Mutating a minibinder against PhnG

The target is the bacterial phosphonate C-P lyase system protein PhnG.

Target sequence: MKREDINDLAQIVSLEKLEKLYKKIDEKYKVKVLTSPTEQTLLVPVKDPISGGEFYAGEVLVTSTIVQVEDVKGWSMVMDTNEKLSLYTAVLDACFEANILKNEIKSLLKEAKKSIEDKRKKLNRKVNSTRVSFDLM

Starting binder sequence: SEYLLRLRERFRDGDRDIDVDVVFPIDEPLPDFLEDHVIEMMQRVIKRALEKYTGTPFTLVSSTASLFEN

Structure prediction before any mutation:
């Protein structure tokens, strides 16, 4: 598991489990919020290969947060409006880099990764009959 | 709150190239050691969004990131 996996995997963990881990970190370590959870809209332009014209694939709503745990910065960008998920994810990112509760973080995220991989296998079997692709990381 | 992070990315689906140019306002500069991590995270968000809209998988071809003071 690498640091770049934290942001994707934390988003599929139950918020209750993330909050429990966050509170454990916050009680024991110095947590500073450098940028509070902030909603941002991403415009994703797509060029039409036939006409050469540009259009927007869509507006993607995300919530981003920057924190500092002790002297290590953490950053998150999570899908949709979810301030708590964004805050907790940024804290886990910082802690993972700082080696704070790293084994607990790894264990929690590995469990979530296995759960989503099992769900993806079931969905892919069902989707192949309907030709709809579904990818969650 | 006076910095802009700009990502310029190219994705491929068969013979179709899609260029994405996304700008994120941020309150402070990202540390050098975080830039690669942040870029990878943003790429995954953009890729997921693009695949959700089009219903097809895309492969990242190239990406550049720039940090500007606003």
């Amino acid at each position: 598991m690498k640091r770049e996996d934290i942001n994707d995997l934390a988003q599929i963990v139950s918020l209750e489990k993330l909050e429990k881990l966050y509170k454990k970190i916050d009680e024991k370590y110095k947590v500073k919020v450098l940028t509070s959870p902030t909603e941002q809209t991403l415009l994703v332009p797509v060029k039409d290969p036939i006409s050469g014209g540009e259009f927007y694939a869509g507006e993607v709503l995300v919530t981003s947060t920057i924190v500092q745990v002790e002297d290590v910065k953490g950053w998150s960008m999570v899908m949709d409006t979810n301030e708590k998920l964004s805050l907790y994810t940024a804290v886990l990112d910082a802690c993972f880099e700082a080696n704070i509760l790293k084994n607990e973080i790894k264990s929690l995220l590995k469990e979530a990764k296995k759960s989503i991989e099992d769900k993806r296998k079931k969905l892919n079997r069902k989707v192949n009959s309907t030709r709809v692709s579904f990818d969650l990381m | 709150s006076e910095y802009l992070l700009r990502l310029r990315e190219r994705f491929r689906d068969g013979d179709r190239d899609i260029d994405v140019d996304v700008v994120f306002p941020i309150d402070e500069p990202l540390p050098d050691f975080l830039e690669d991590h942040v870029i990878e995270m943003m790429q995954r968000v953009i890729k997921r969004a693009l695949e959700k809209y089009t219903g097809t998988p895309f492969t990242l071809v190239s990406s550049t990131a720039s940090l500007f003071e606003n």

All structures and binding effects here are computed rather than measured, and may be mistaken.

The starting binder is the first parent, the design a new variant has to beat. Its loop residue Leu34 makes no lasting contact with the target, so what does the mutation L34I do?

The modelled interaction gets weaker, and the variant cannot be placed reliably on the target. Isoleucine branches closer to the backbone than leucine and may suit this loop less well.

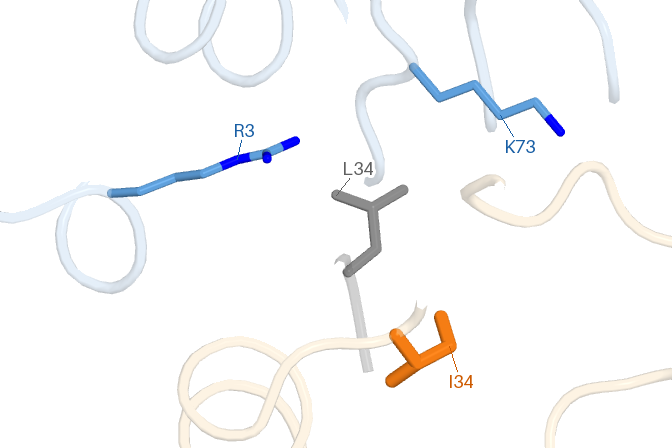
L34I overlaid on the parent's pose near target Arg3 and Lys73, with the old side chain gray, the new one orange and target residues blue. Throughout, dashed lines are the polar contacts of just the one model drawn; the description keeps to bonds found in a majority of the models.

Binder Pro25, on the second strand, grazes target Gln40, while Arg48 in the binder's helix forms a salt bridge with target Asp8. How does P25E/R48H fare?

It draws level in the prediction and is not kept. In a shifted pose, Glu25 makes a backbone hydrogen bond to target Gln40, while His48 has no regular partner. Gains along the binder's strand and loop may offset losses along its helix.

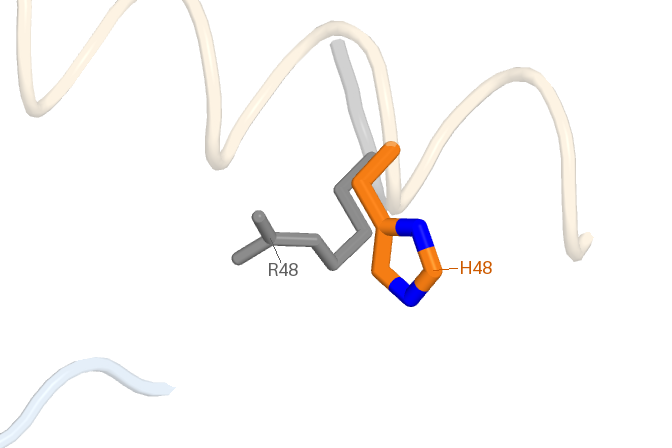
R48H, with the parent overlaid on the new pose and no target residue near enough to draw.

Glu40 in the binder's helix rests against target Glu4. What comes of reversing its charge with E40R?

The score is essentially unchanged, and the parent stays. The pose shifts, and Arg40 lies against target Glu4 without forming a salt bridge, which may be why the opposite charge brings no benefit.

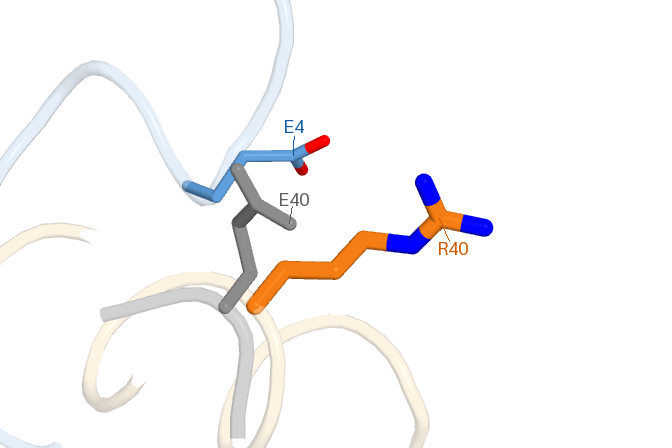
E40R beside target Glu4.

What if binder Pro25, with its light touch on target Gln40, is changed alone, as P25N?

This variant comes out behind in the prediction, with no dependable pose to explain why. Losing proline's rigidity is at most part of the answer, since glutamate was tolerated here alongside R48H.

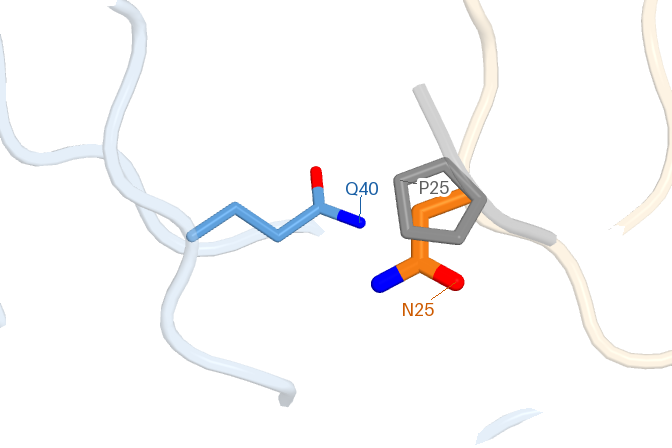
P25N overlaid on the parent's pose, near target Gln40.

Phe24, on the binder's second strand, leans on target Leu42, and binder Leu34 has no fixed partner. Does F24V/L34Q alter the picture?

The modelled interaction holds about steady, and neither mutation is retained. After a shift in pose, Val24 only brushes target Gln40 and Met77, while Gln34 lies against target Lys73 and hydrogen-bonds to its backbone. Binder Ile26 also reaches target Ile66, so the gains and losses plausibly cancel.

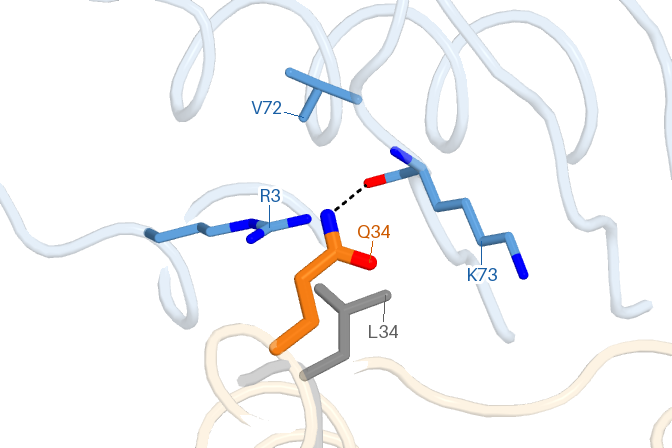
L34Q with target Arg3, Val72 and Lys73.

How does an acid do in place of the binder's unengaged Leu34, as in L34E?

The variant is superior by the score and becomes the parent. Glu34 itself has no persistent contact, but the pose shifts: binder Phe33 settles against target Gly74 and Trp75, and binder His37 hydrogen-bonds to target Glu4. The benefit seems indirect. A negative charge near target Arg3 and Lys73 may help position the loop in a way that isoleucine and glutamine do not.

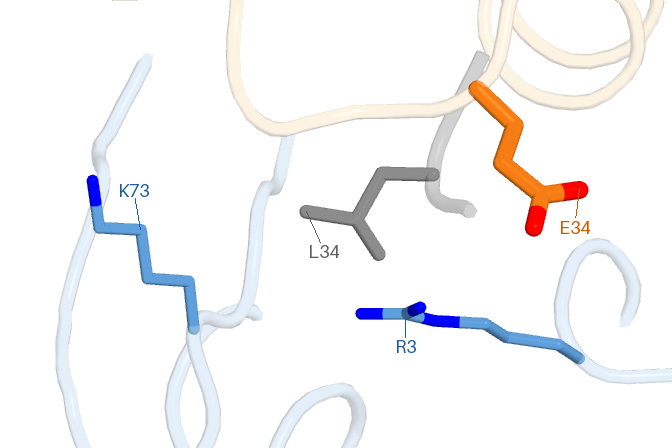
L34E with target Arg3 and Lys73.

In this parent, binder Glu40 forms a salt bridge with target Lys2 but also lies against the like-charged target Glu4. What is the net effect of E40I?

It is inferior by the score. Ile40 still meets target Glu4, but the bridge to Lys2 is gone, and the shifted pose costs binder Asp32 its salt bridge and binder His37 its hydrogen bond. Given that arginine was tolerated in the earlier parent, this position probably prefers a long polar side chain.

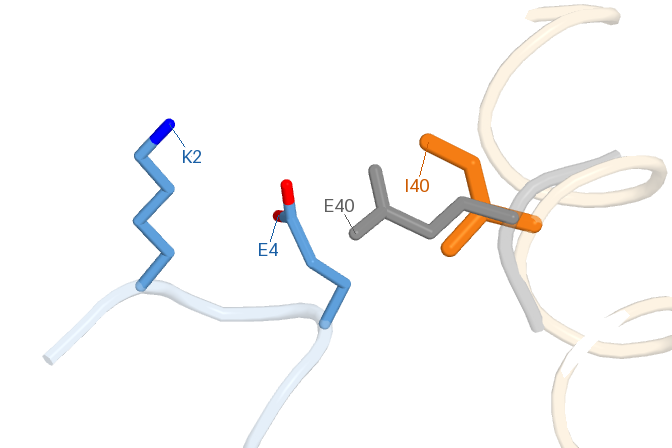
E40I with target Lys2 and Glu4.

Asp32 in the binder's loop sits against target Lys73 and pairs with its charge. What happens with the similarly shaped but neutral D32N?

The modelled interaction weakens. Asn32 has no stable contact, and as the pose moves, neighbouring Phe33 comes away from target Ile66, Lys73 and Gly74. The salt bridge likely helps hold this stretch of loop against the target.

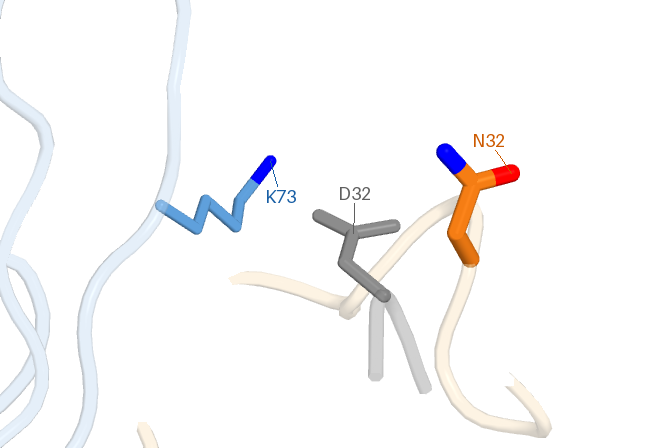
D32N beside target Lys73.

His37 in the binder's helix nestles against target Arg3 and Glu4, hydrogen-bonding to the latter. Where does H37R leave the design?

Far behind the parent in the prediction, and without a trustworthy pose. One possible reason is that a long, positive arginine fits poorly beside target Arg3 and cannot reproduce the contacts of the compact histidine ring.

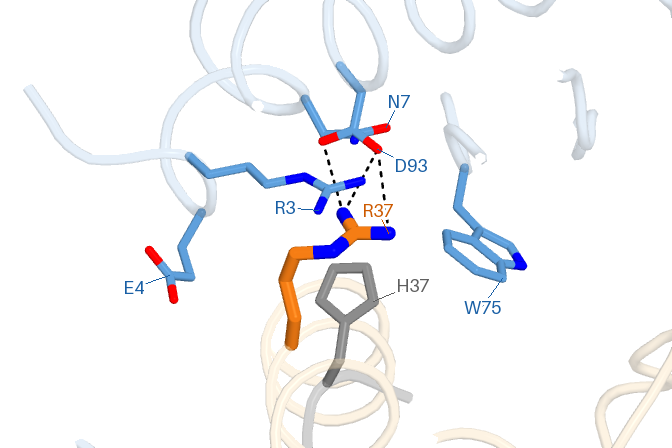
H37R among target Arg3, Glu4, Asn7, Trp75 and Asp93.

Binder Asp17, on the second strand, only skims target Pro49. How does D17Q compare?

By the score, it is inferior. Gln17 loses that faint contact and the pose shifts. Binder Val22 and Phe24 gain packing, but binder His37 loses its hold on target Glu4. The acid at position 17 may help orient the binder, though its own contacts do not show how.

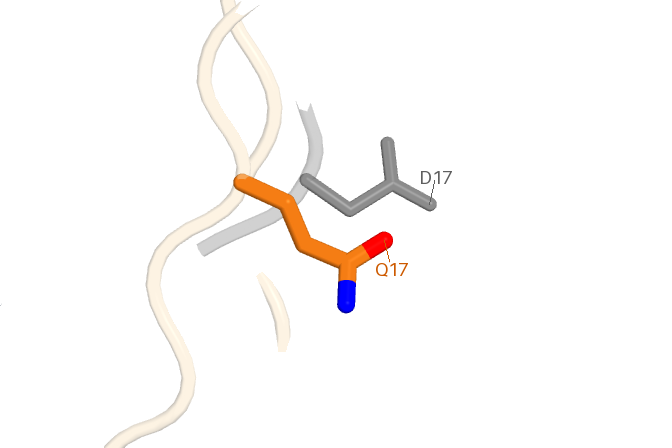
D17Q, with the parent overlaid on the new pose and no target residue in drawing range.

Binder Phe24 still lies against target Leu42. What follows when F24R replaces the ring with a charged chain?

The round is effectively a tie in the prediction, and Phe24 stays. Arg24 hardly reaches target Leu42, while binder Tyr53 gains contact with target Phe55. Together with the earlier valine variant, this suggests that the ring is not essential.

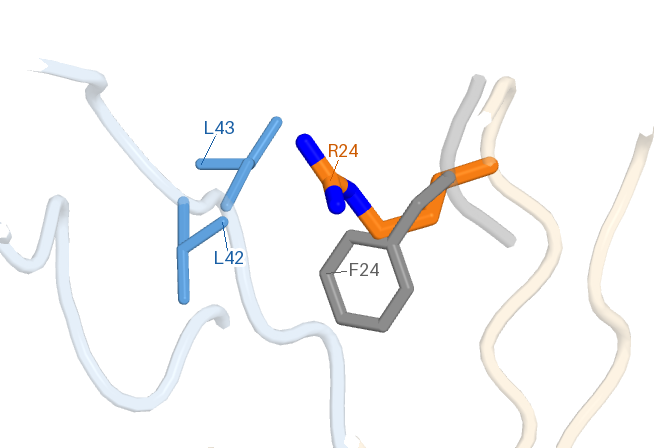
F24R with target Leu42 and Leu43.

Binder Asp17 grazes target Pro49, and Ile46 in the binder's helix just reaches target Leu42 and Val44. What does the conservative pair D17E/I46V do?

The modelled interaction gets much stronger, and both mutations join L34E in the new parent. Glu17 still only grazes target Pro49, and Val46 has no sustained contact. The gains lie in the binder's loop, where Glu28 meets target Thr35 and Ile66, and Pro29 meets target Trp75. A longer acid or a smaller helix residue may let the binder seat more closely, but neither mutation can be credited alone.

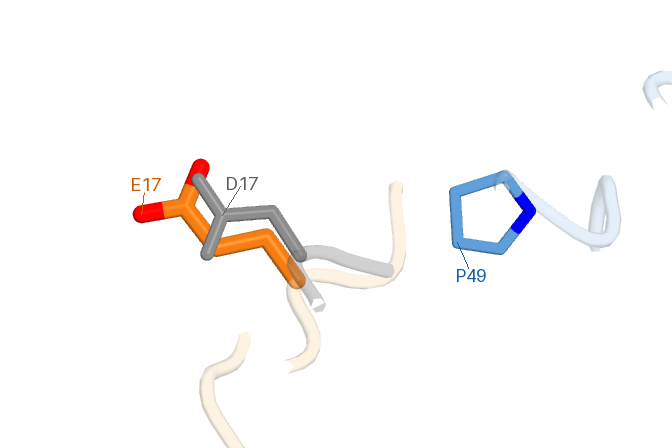
D17E beside target Pro49.

Arg6, on the binder's first strand, has no regular target partner, while Ile18 on its second strand presses on target Val46. How does R6E/I18L turn out?

It is far inferior by the score. Glu6 remains unengaged, and Leu18 leaves target Val46 for a glancing contact with Leu136. The shifted pose pairs binder Arg10 with target Asp48, but brings binder Asp21 near the like-charged target Glu54 and strips packing from binder Val22 and Glu28. Losing the isoleucine's fit is a plausible cause, although the charge reversal may contribute.

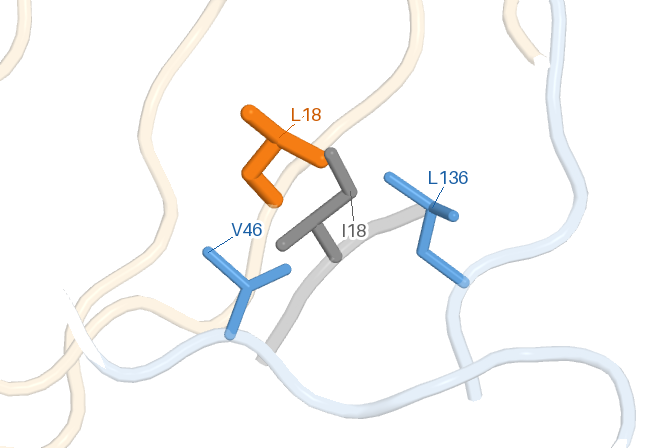
I18L with target Val46 and Leu136.

Asp21, also on the binder's second strand, makes only marginal contact with target Pro45. What is the result of removing its side chain with D21G?

The modelled interaction becomes much weaker. Gly21 has no steady partner, and despite new contacts elsewhere in a shifted pose, binder Val22, Glu28 and Pro29 part from target Pro45, Thr35 and Trp75, respectively. Glycine is flexible and a poor strand former, so it may loosen the structure that presents these residues.

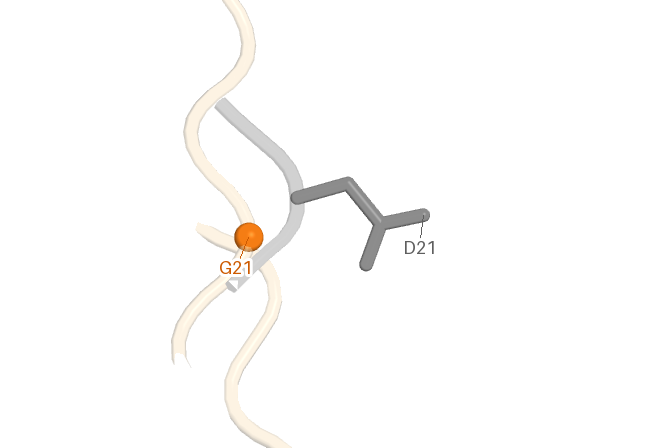
D21G, with the parent overlaid on the new pose and no target residue close enough to show.

Lys47 in the binder's helix has no consistent contact with the target. Does K47R matter?

Hardly at all by the score, so the parent is retained. Arg47 finds no partner either, and one long positive side chain presumably serves as well as another here.

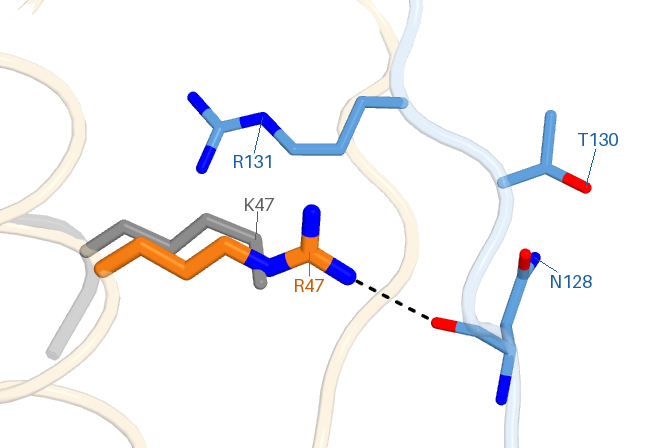
K47R with target Asn128, Thr130 and Arg131.

Leu30 in the binder's loop likewise makes no lasting target contact. What about swapping it for its isomer, L30I?

The variant falls far behind in the prediction. Ile30 now touches target Trp75, but binder Pro29 loses that ring, and binder Val22 and Glu28 lose target Pro45 and Thr35. New polar contacts from binder Glu34 and His37 evidently do not compensate. Branching near the backbone may reshape the loop, trading away a more favorable arrangement.

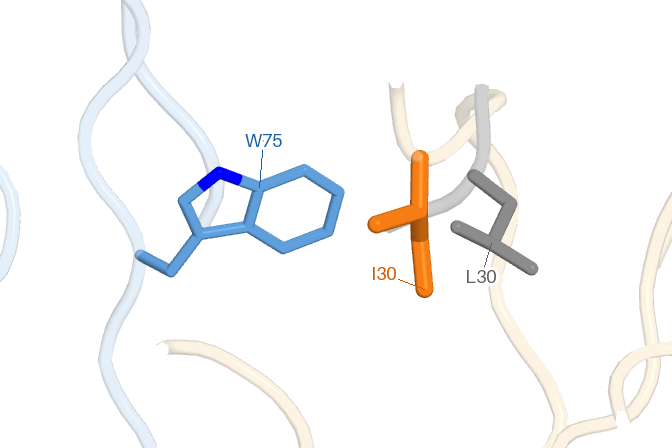
L30I beside target Trp75.

Binder Phe24 contacts target Leu42, and the small Ala49 in the binder's helix sits against target Val60. What does F24M/A49I bring?

A much weaker modelled interaction, and a different pose. Met24 lies against target Ser64, Ile66 and Trp75, and Ile49 against target Val62, Met77 and Met79. Because position 24 tolerated other changes, the added bulk at 49 is the likelier cause, though this round does not separate the two.

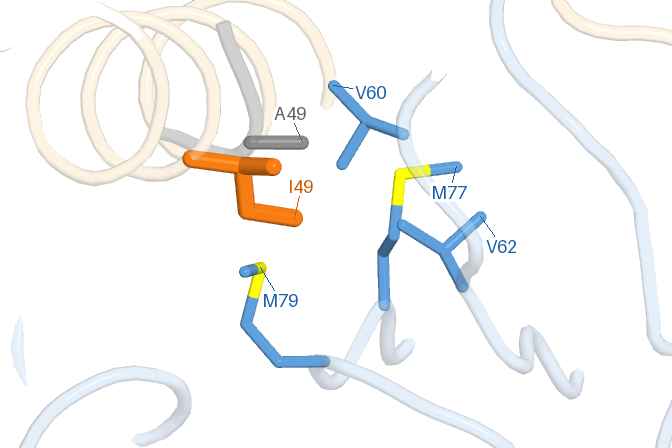
A49I with target Val60, Val62, Met77 and Met79, the parent overlaid on the new pose.

Val23, on the binder's second strand, has no settled contact with the target. How does the longer side chain of V23L perform?

It comes out well behind in the prediction, a large loss. Leu23 makes a backbone hydrogen bond to target Gln40, but the pose shifts, pulling binder Val22 off target Pro45 and binder Glu28 off target Thr35 and Ile66. Valine favors strands and may preserve the geometry those contacts need.

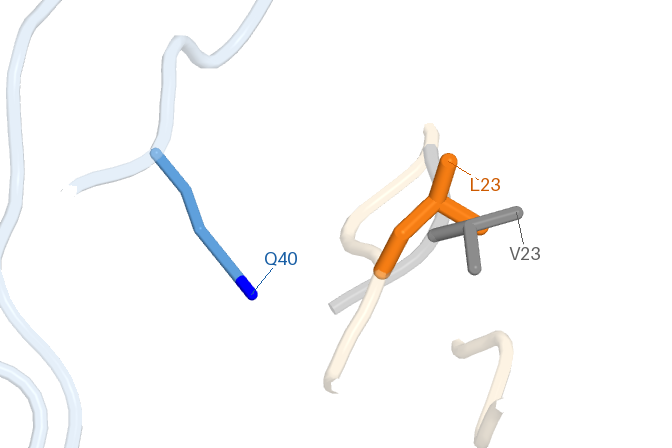
V23L near target Gln40, the parent overlaid on the new pose.

The best design overall carries D17E/L34E/I46V. It is far superior to the start by the score, and its interface is predicted with confidence.

Final binder sequence: SEYLLRLRERFRDGDREIDVDVVFPIDEPLPDFEEDHVIEMMQRVVKRALEKYTGTPFTLVSSTASLFEN

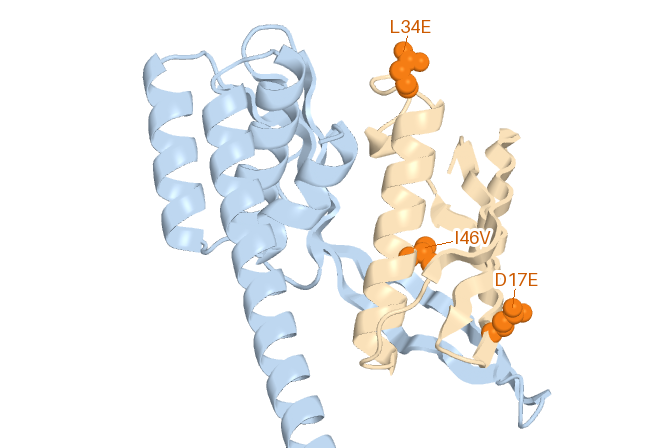
The final complex, with the target pale blue, the binder pale orange and the side chains of D17E/L34E/I46V as orange spheres.

The predictions favor a binder that covers PhnG's strands with nonpolar side chains. Binder Pro29, Phe33, Val38, Met41 and Met42 gather around target Trp75, and binder Met42 and Val45 cover target Met77. Binder Ile18 and Val22 lie along target Val44 to Val46, a small Ala49 meets target Val60, and binder Tyr53 rests on target Phe55 to Ala57.

Around this core, they favor matched polar groups: binder Asp32 against target Lys73, a compact His37 by target Arg3 and Glu4, and a long polar residue at binder position 40. Binder Arg44, Arg48 and Lys52 supply positive charge for target Asp5, Asp8 and Asp80. Acids at binder positions 17 and 34 also appear helpful, despite making little direct contact.

Binder positions 24 and 47 tolerate some change. The predictions argue against neutralizing Asp32, putting arginine at 37 or isoleucine at 40, and probably against enlarging Ala49. They also disfavor glycine at 21, leucine at 23, asparagine at 25 and isoleucine at 30 or 34, all binder positions that scarcely touch the target yet seem to set how their neighbours meet it.